# Mutating a minibinder against Cmr5

The surface covered by this binder is built from helices, and it mixes aromatic rings and small side chains with charged arginine and glutamate. It belongs to Cmr5, a CRISPR type III-B/RAMP module-associated protein from a Clostridiales bacterium.

Target sequence: MTAGEAGTKKRRLTRTQRRAETAWSKVLAVRDRGRRGEPADYKVLAKRFPALLHGSGLCQAVAFVQKKAQDKAVFRTYLEDLAAVMGLDDRAALEEKSRRAPLGSYLRLSREALEAATWLCRYSEALLPDDSAGSGGGDGP

Starting minibinder, 69 residues: NEEVEELEEELEEAFEEFVEEVEGGEIYREEFEEELRILVEMFASGRLTRDEVRKMAKSILEYYRSLLN

Structure prediction before any mutation:
Amino acid sequence: MTAGEAGTKKRRLTRTQRRAETAWSKVLAVRDRGRRGEPADYKVLAKRFPALLHGSGLCQAVAFVQKKAQDKAVFRTYLEDLAAVMGLDDRAALEEKSRRAPLGSYLRLSREALEAATWLCRYSEALLPDDSAGSGGGDGP
Amino acid sequence: NEEVEELEEELEEAFEEFVEEVEGGEIYREEFEEELRILVEMFASGRLTRDEVRKMAKSILEYYRSLLN
Repeated sequence: MTAGEAGTKKRRLTRTQRRAETAWSKVLAVRDRGRRGEPADYKVLAKRFPALLHGSGLCQAVAFVQKKAQDKAVFRTYLEDLAAVMGLDDRAALEEKSRRAPLGSYLRLSREALEAATWLCRYSEALLPDDSAGSGGGDGP
Repeated sequence: NEEVEELEEELEEAFEEFVEEVEGGEIYREEFEEELRILVEMFASGRLTRDEVRKMAKSILEYYRSLLN
């Protein structure tokens, strides 16, 4: 009854369930608490990030978002959310590991990042508005 | 309830169409069933609407397709 008691029943949260629930919570927070334009910006990034991982790898994909995050906090929020869905402590842990992990850990980390990014993408597509007009950049709604 | 069962059946049918359309798609049956269970629970609890679940299921199946191409 001691070690391993968690997760033994049928209704235990799987890794997939935990990721799905965490991603939902994070995207919902962006929708509900995001400043004008932020939900749409987040959605664009969330839809793009899986392709960045496939095309450029984890280190480059994270660096791309870090560069974008210099101007907009919502892109920092994306990296924090990605780290949280991956089960990492915070954005800094994700950033450090993406640069420094040994090859085997890096490949596992990259697969974990892709799975997390895919859930964030799914929820972003379902819950966040499309911003064809750039809701924060135009004349108004 | 009946709305939940109808949505669940709809998503199962979507997976069967995916398997018929995409060679090798059957390997994702167990994974889809787990993800379907999550979506249905979120619908039943009011965290997602029916349309949101449909979009997510479509996104899930499109993702599986991309892995097989």

The binder began with helix 2, helix 3 and the loop between them facing the target, around T16 to W24 and T118 to L127. All structures were predicted, and changes in binding were computed from them rather than measured. Each trial mutated the best design so far, called the reference, and was compared with it.

## Trial 1: Y63W

Y63, on binder helix 3, rested against target T118. Changing it to tryptophan was predicted to be deleterious. The mutant could not be placed reliably on the target, so its contacts offered no explanation, and the starting design remained the reference.

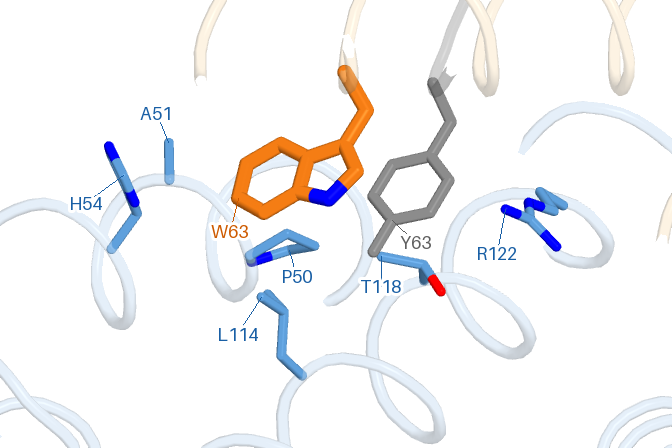
Y63W beside target P50, H54, L114 and T118, with the old side chain in gray, the new one in orange and target residues in blue. Dashes in these pictures mark polar contacts in a single prediction; the text goes by what most predictions agree on, which may be fewer bonds.

## Trial 2: E35M and E52M

Two binder glutamates became methionine: E35 on helix 2, which formed a salt bridge with target R122, and E52 on helix 3, which touched target A126 and L127. Computed binding went down, and the pair was dropped. No dependable binding arrangement emerged. Losing the charge opposite R122 may have mattered, but neither mutation was tested alone.

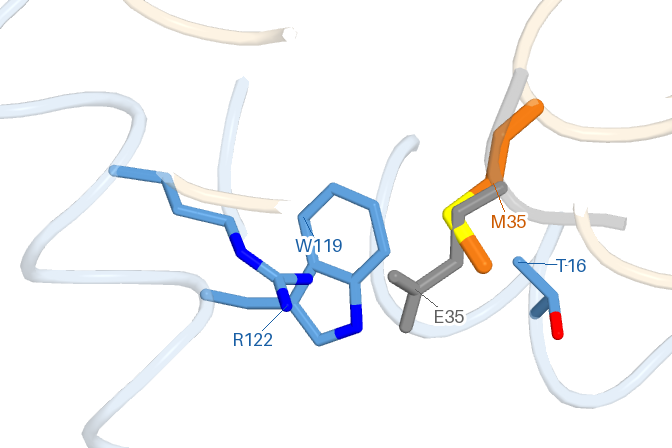
E35M with target T16, W119 and R122.

## Trial 3: E52Y

Binder E52, lying against target A126 and L127, was replaced by tyrosine. The result was a predicted loss, so glutamate stayed. The mutant's position on the target was uncertain, leaving it unclear whether the bulky ring or the missing charge was responsible.

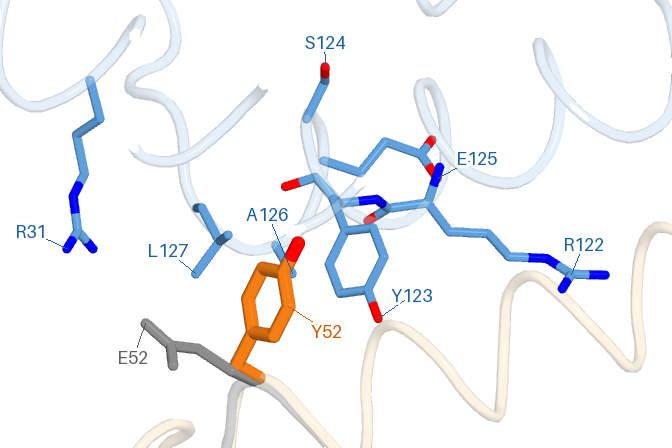
E52Y overlaid on the reference pose, near target Y123, A126 and L127.

## Trial 4: E34A

E34, on binder helix 2, only grazed target T16. Trimming it to alanine was predicted to be harmful, and the mutation was discarded. No clear complex was found, and so slight an original contact does little to explain the result.

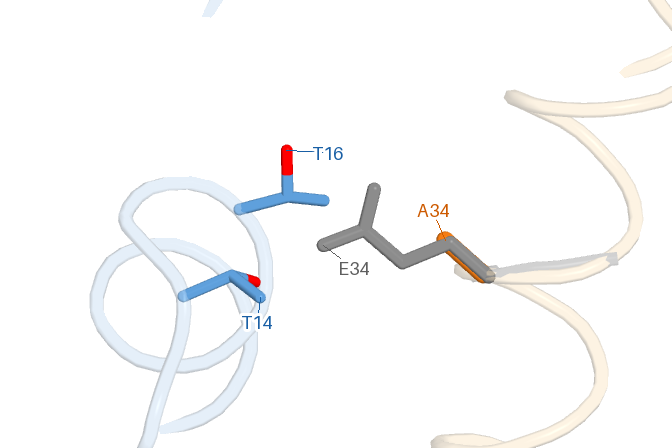
E34A overlaid on the reference pose, with target T14 and T16.

## Trial 5: I38V

Binder I38, on helix 2, sat against target T16 and Q17. With valine in its place, predicted affinity decreased, and the reference was unchanged. The binding mode was unresolved. Valine keeps the branching of isoleucine but is one carbon smaller, so it may have fitted this patch less closely.

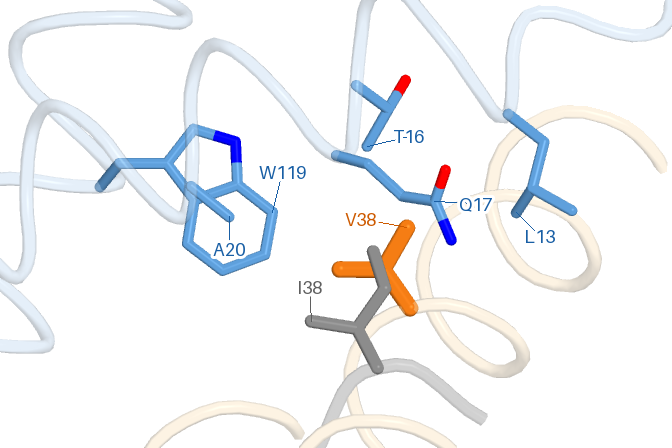
I38V among target L13, T16, Q17, A20 and W119.

## Trial 6: M56V

M56, on binder helix 3, contacted target W119, R122, Y123 and A126. Substituting valine produced a large predicted gain, and this design became the reference.

V56 still met target R122 and Y123 but no longer reached W119 or A126. Methionine is long and flexible, whereas valine is compact, and the smaller group may have let the helix settle more comfortably against the target. Touching more residues does not necessarily mean fitting better.

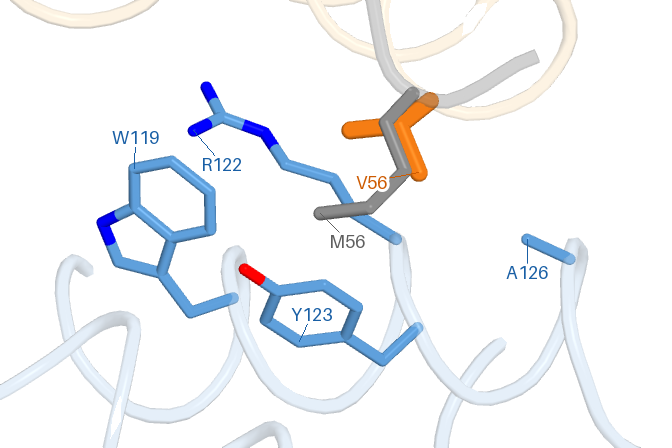
M56V facing target W119, R122, Y123 and A126.

## Trial 7: R47A and Y63H

In the new reference, binder loop residue R47 leaned on target W24, and binder Y63 still touched target T118. They were changed to alanine and histidine, respectively. Computed binding fell sharply, and neither mutation was kept. The variant had no trustworthy placement. Both side chains had become smaller, and this trial alone could not separate their effects.

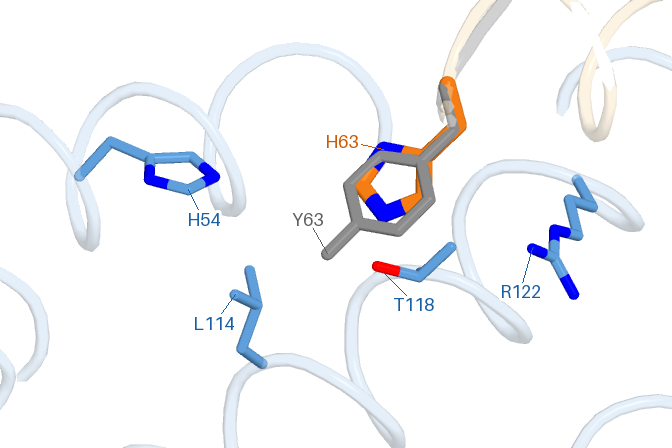
Y63H overlaid on the reference pose, with target H54, L114, T118 and R122.

## Trial 8: R47A

R47A was next made alone, removing the binder side chain that lay against target W24. It was predicted to be strongly deleterious, so arginine stayed. Again no reliable complex emerged. Arginine can spread its long chain and flat charged tip over an aromatic ring, which alanine cannot do, and that may explain the loss. R47A was thus sufficient for a drop like that of trial 7, while the effect of Y63H remained unknown.

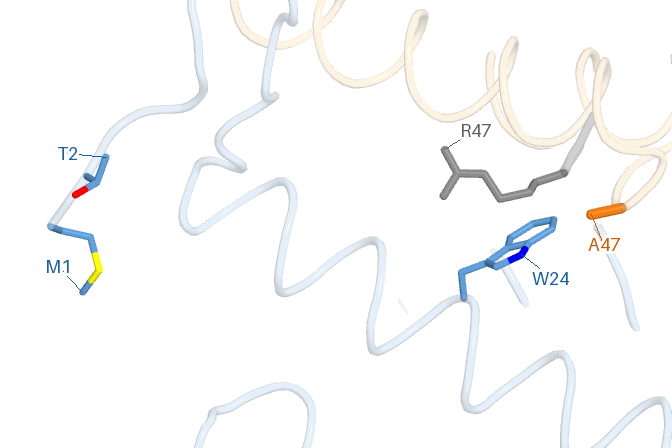
R47A near target M1, T2 and W24.

## Trial 9: K55H

K55, on binder helix 3, touched target A126 and was changed to histidine. Predicted affinity decreased greatly, and lysine was retained. The new contacts could not be established. Histidine is shorter, mostly uncharged and less favorable in a helix, and any of these differences could have contributed.

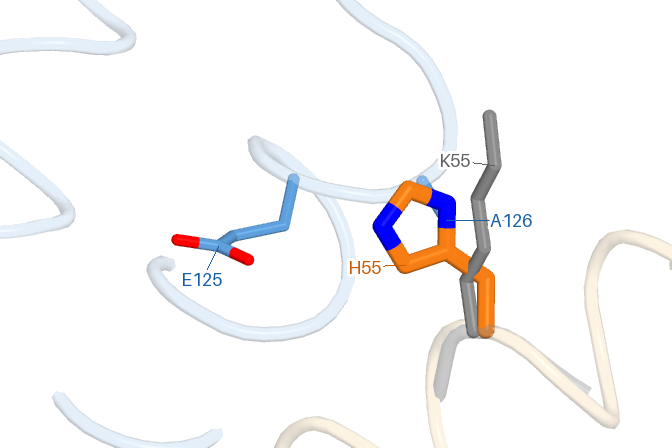
K55H beside target E125 and A126.

## Trial 10: I38L and M42L

Leucine replaced two residues of binder helix 2: I38, against target T16 and Q17, and M42, against target W24. A large predicted loss followed, and the pair was rejected. The binder found no well-defined seat on the target. Both positions stayed hydrophobic, which suggests that shape mattered, although the loss could not be assigned to either one.

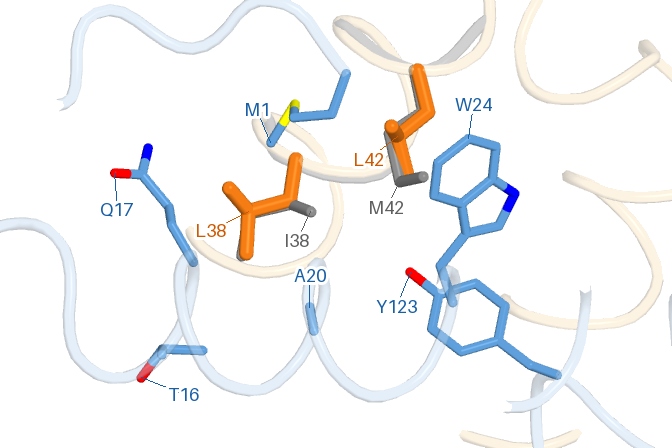
I38L and M42L overlaid on the reference pose, with target T16, Q17, W24 and Y123.

## Trial 11: R47H and E52P

Binder R47, next to target W24, became histidine, while binder E52, next to target L127, became proline. The combination was predicted to be very harmful and was set aside. Its bound geometry was uncertain. Histidine lacks the reach of arginine, and proline constrains the backbone and can disturb a helix, so either or both may have been responsible.

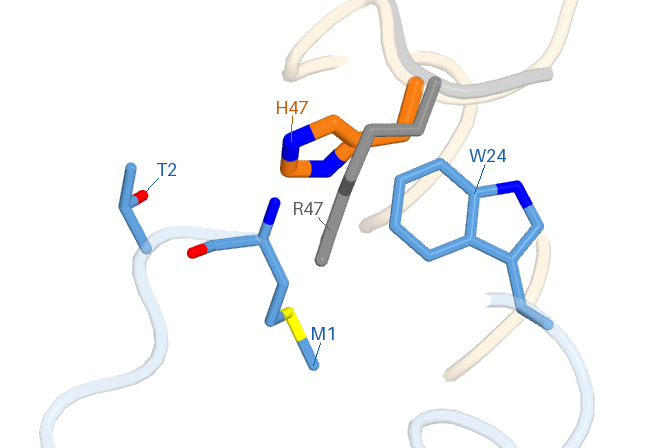
R47H overlaid on the reference pose, near target M1, T2 and W24.

## Trial 12: I60M and Y63W

On binder helix 3, I60 contacted target R122 and Y63 contacted target T118. They became methionine and tryptophan, respectively. Predicted affinity increased greatly, and both mutations joined M56V in the reference.

M60 stayed against target R122. W63 kept target T118 and also reached P50 and L114, while binder L67 gained a contact with target H54. The broad tryptophan ring plausibly suited this largely nonpolar patch.

Y63W alone had been a predicted loss in trial 1. Its value therefore seems to have depended on V56, M60 or both, although I60M was never tested separately and the gain must be credited to the pair.

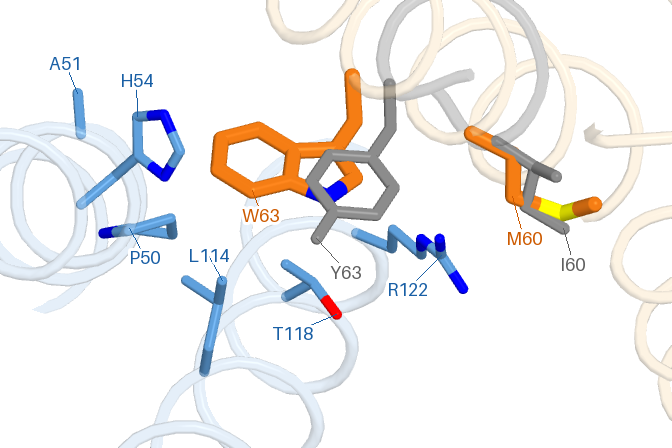
Y63W and I60M with target P50, H54, L114, T118 and R122.

## Trial 13: S66Y

S66, near the end of binder helix 3, had no consistent contact with the target. Mutation to tyrosine was predicted to be beneficial and was carried into the reference. Y66 lay against target A51 and H54, beside the patch reached in the previous trial. Its ring probably spanned a gap that serine was too short to cross.

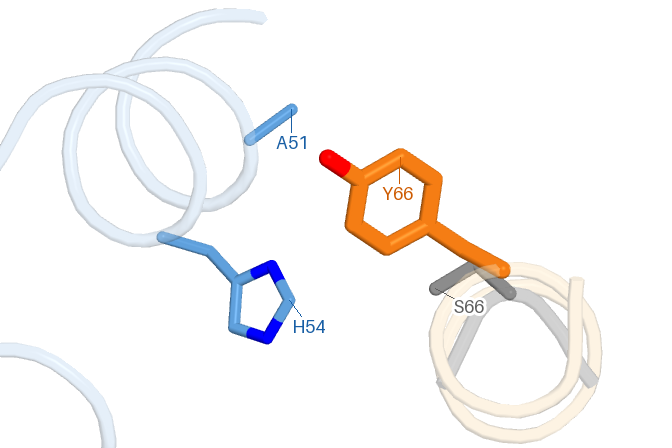
S66Y with target A51 and H54.

## Trial 14: S59D

Binder S59, on helix 3, nestled against target R122 and formed a hydrogen bond with target E125. Replacing it with aspartate sent computed binding steeply down, so serine stayed. No convincing complex was obtained. Aspartate might seem a good partner for R122, but it cannot normally donate a hydrogen bond to E125, and the two negative charges probably repelled each other.

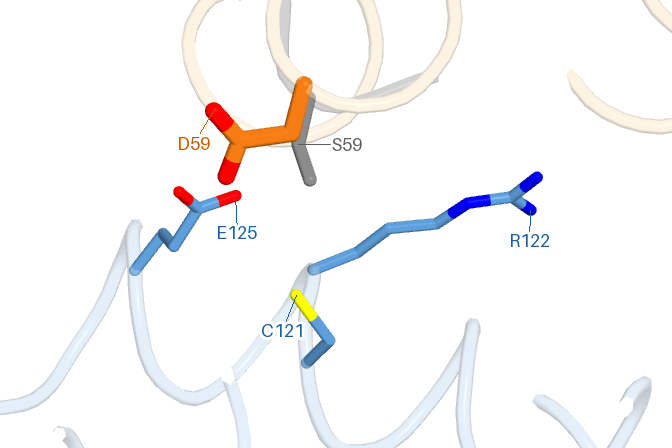
S59D overlaid on the reference pose, with target C121, R122 and E125.

## Trial 15: E21R

The binder's own E21, on helix 1, made no lasting contact with the target. Reversing its charge with arginine was predicted to be neutral, and the reference stood. R21 also stayed clear of the target, which probably explains why the charge mattered so little.

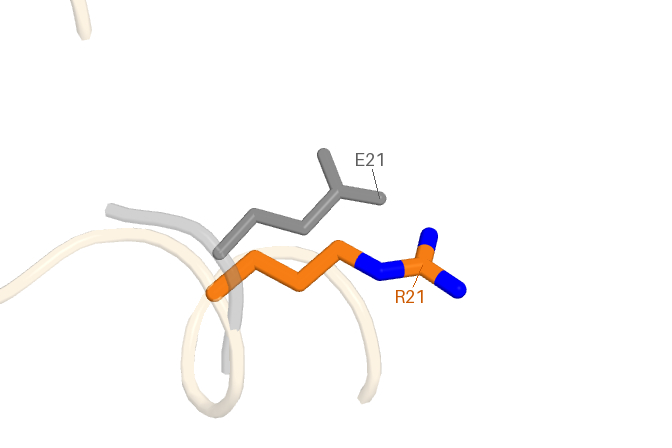
Binder mutation E21R, with no target residue close enough to be drawn.

## Trial 16: E35D and V40I

On binder helix 2, E35 touched target W119 and formed a salt bridge with target R122, whereas V40 had no regular partner on the target. They became aspartate and isoleucine, respectively. Computed binding was about the same, and neither was adopted. D35 preserved both interactions, and I40 remained outside the interface. A shorter acidic side chain could apparently still serve R122.

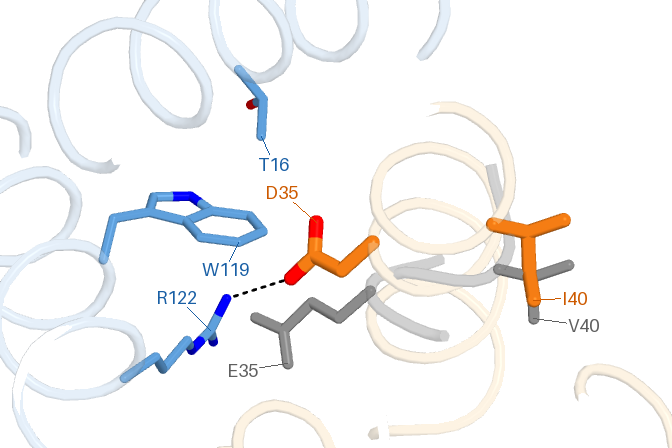
E35D and V40I, with target T16, W119 and R122.

## Trial 17: R65E

R65, on binder helix 3, did not engage the target in any sustained way. Changing it to glutamate was predicted to be harmless but brought no gain, so the reference was kept. E65 likewise found no partner. Even on a helix that meets the target, a position outside the interface appeared to tolerate a charge reversal.

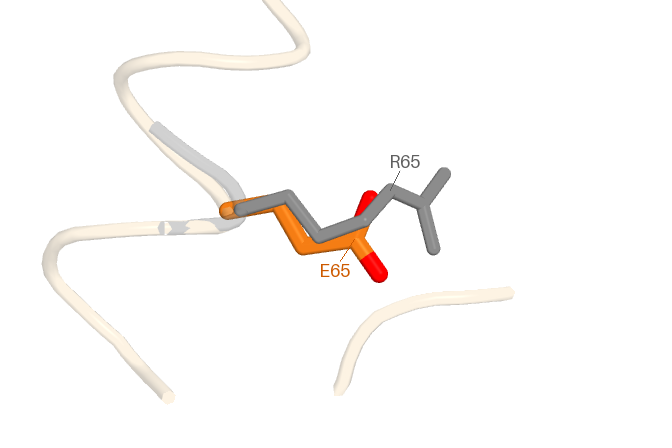
R65E, with no target residue near enough to be shown.

## The final design

The best design was the one from trial 13, carrying M56V, I60M, Y63W and S66Y. It showed a large predicted gain over the start, and its interface was modelled with confidence.

Final sequence: NEEVEELEEELEEAFEEFVEEVEGGEIYREEFEEELRILVEMFASGRLTRDEVRKVAKSMLEWYRYLLN

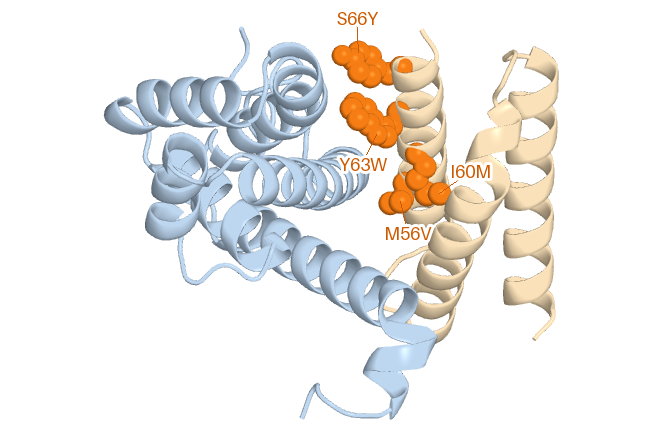
The whole final complex, with the target in pale blue, the binder in pale orange and side chains that differ from the start as orange spheres.

## What this target wants from a binder

Along binder helix 3, the predictions favored compact residues in the middle and large rings toward the end. V56 suited target R122 and Y123, and S59 supplied a small hydrogen-bond donor to target E125. Binder M60 and W63 were favored together, with the tryptophan covering target P50, A51, L114 and T118 in the final complex. Binder Y66 and L67 extended the interface to target H54.

In the loop, the predictions favored arginine at binder position 47. In the final complex it lay against target W24, made a backbone hydrogen bond with it and formed a salt bridge with target E21. On helix 2, they supported an acidic residue at position 35, opposite target R122, and keeping the hydrophobic pair I38 and M42. Binder E34, E52 and K55 were also better retained than replaced in the ways tried.

The predictions argued against shortening binder R47, placing an acid at position 59, and assuming that similar hydrophobic residues are interchangeable. Charge reversals away from the interface, at binder positions 21 and 65, left predicted affinity essentially unchanged.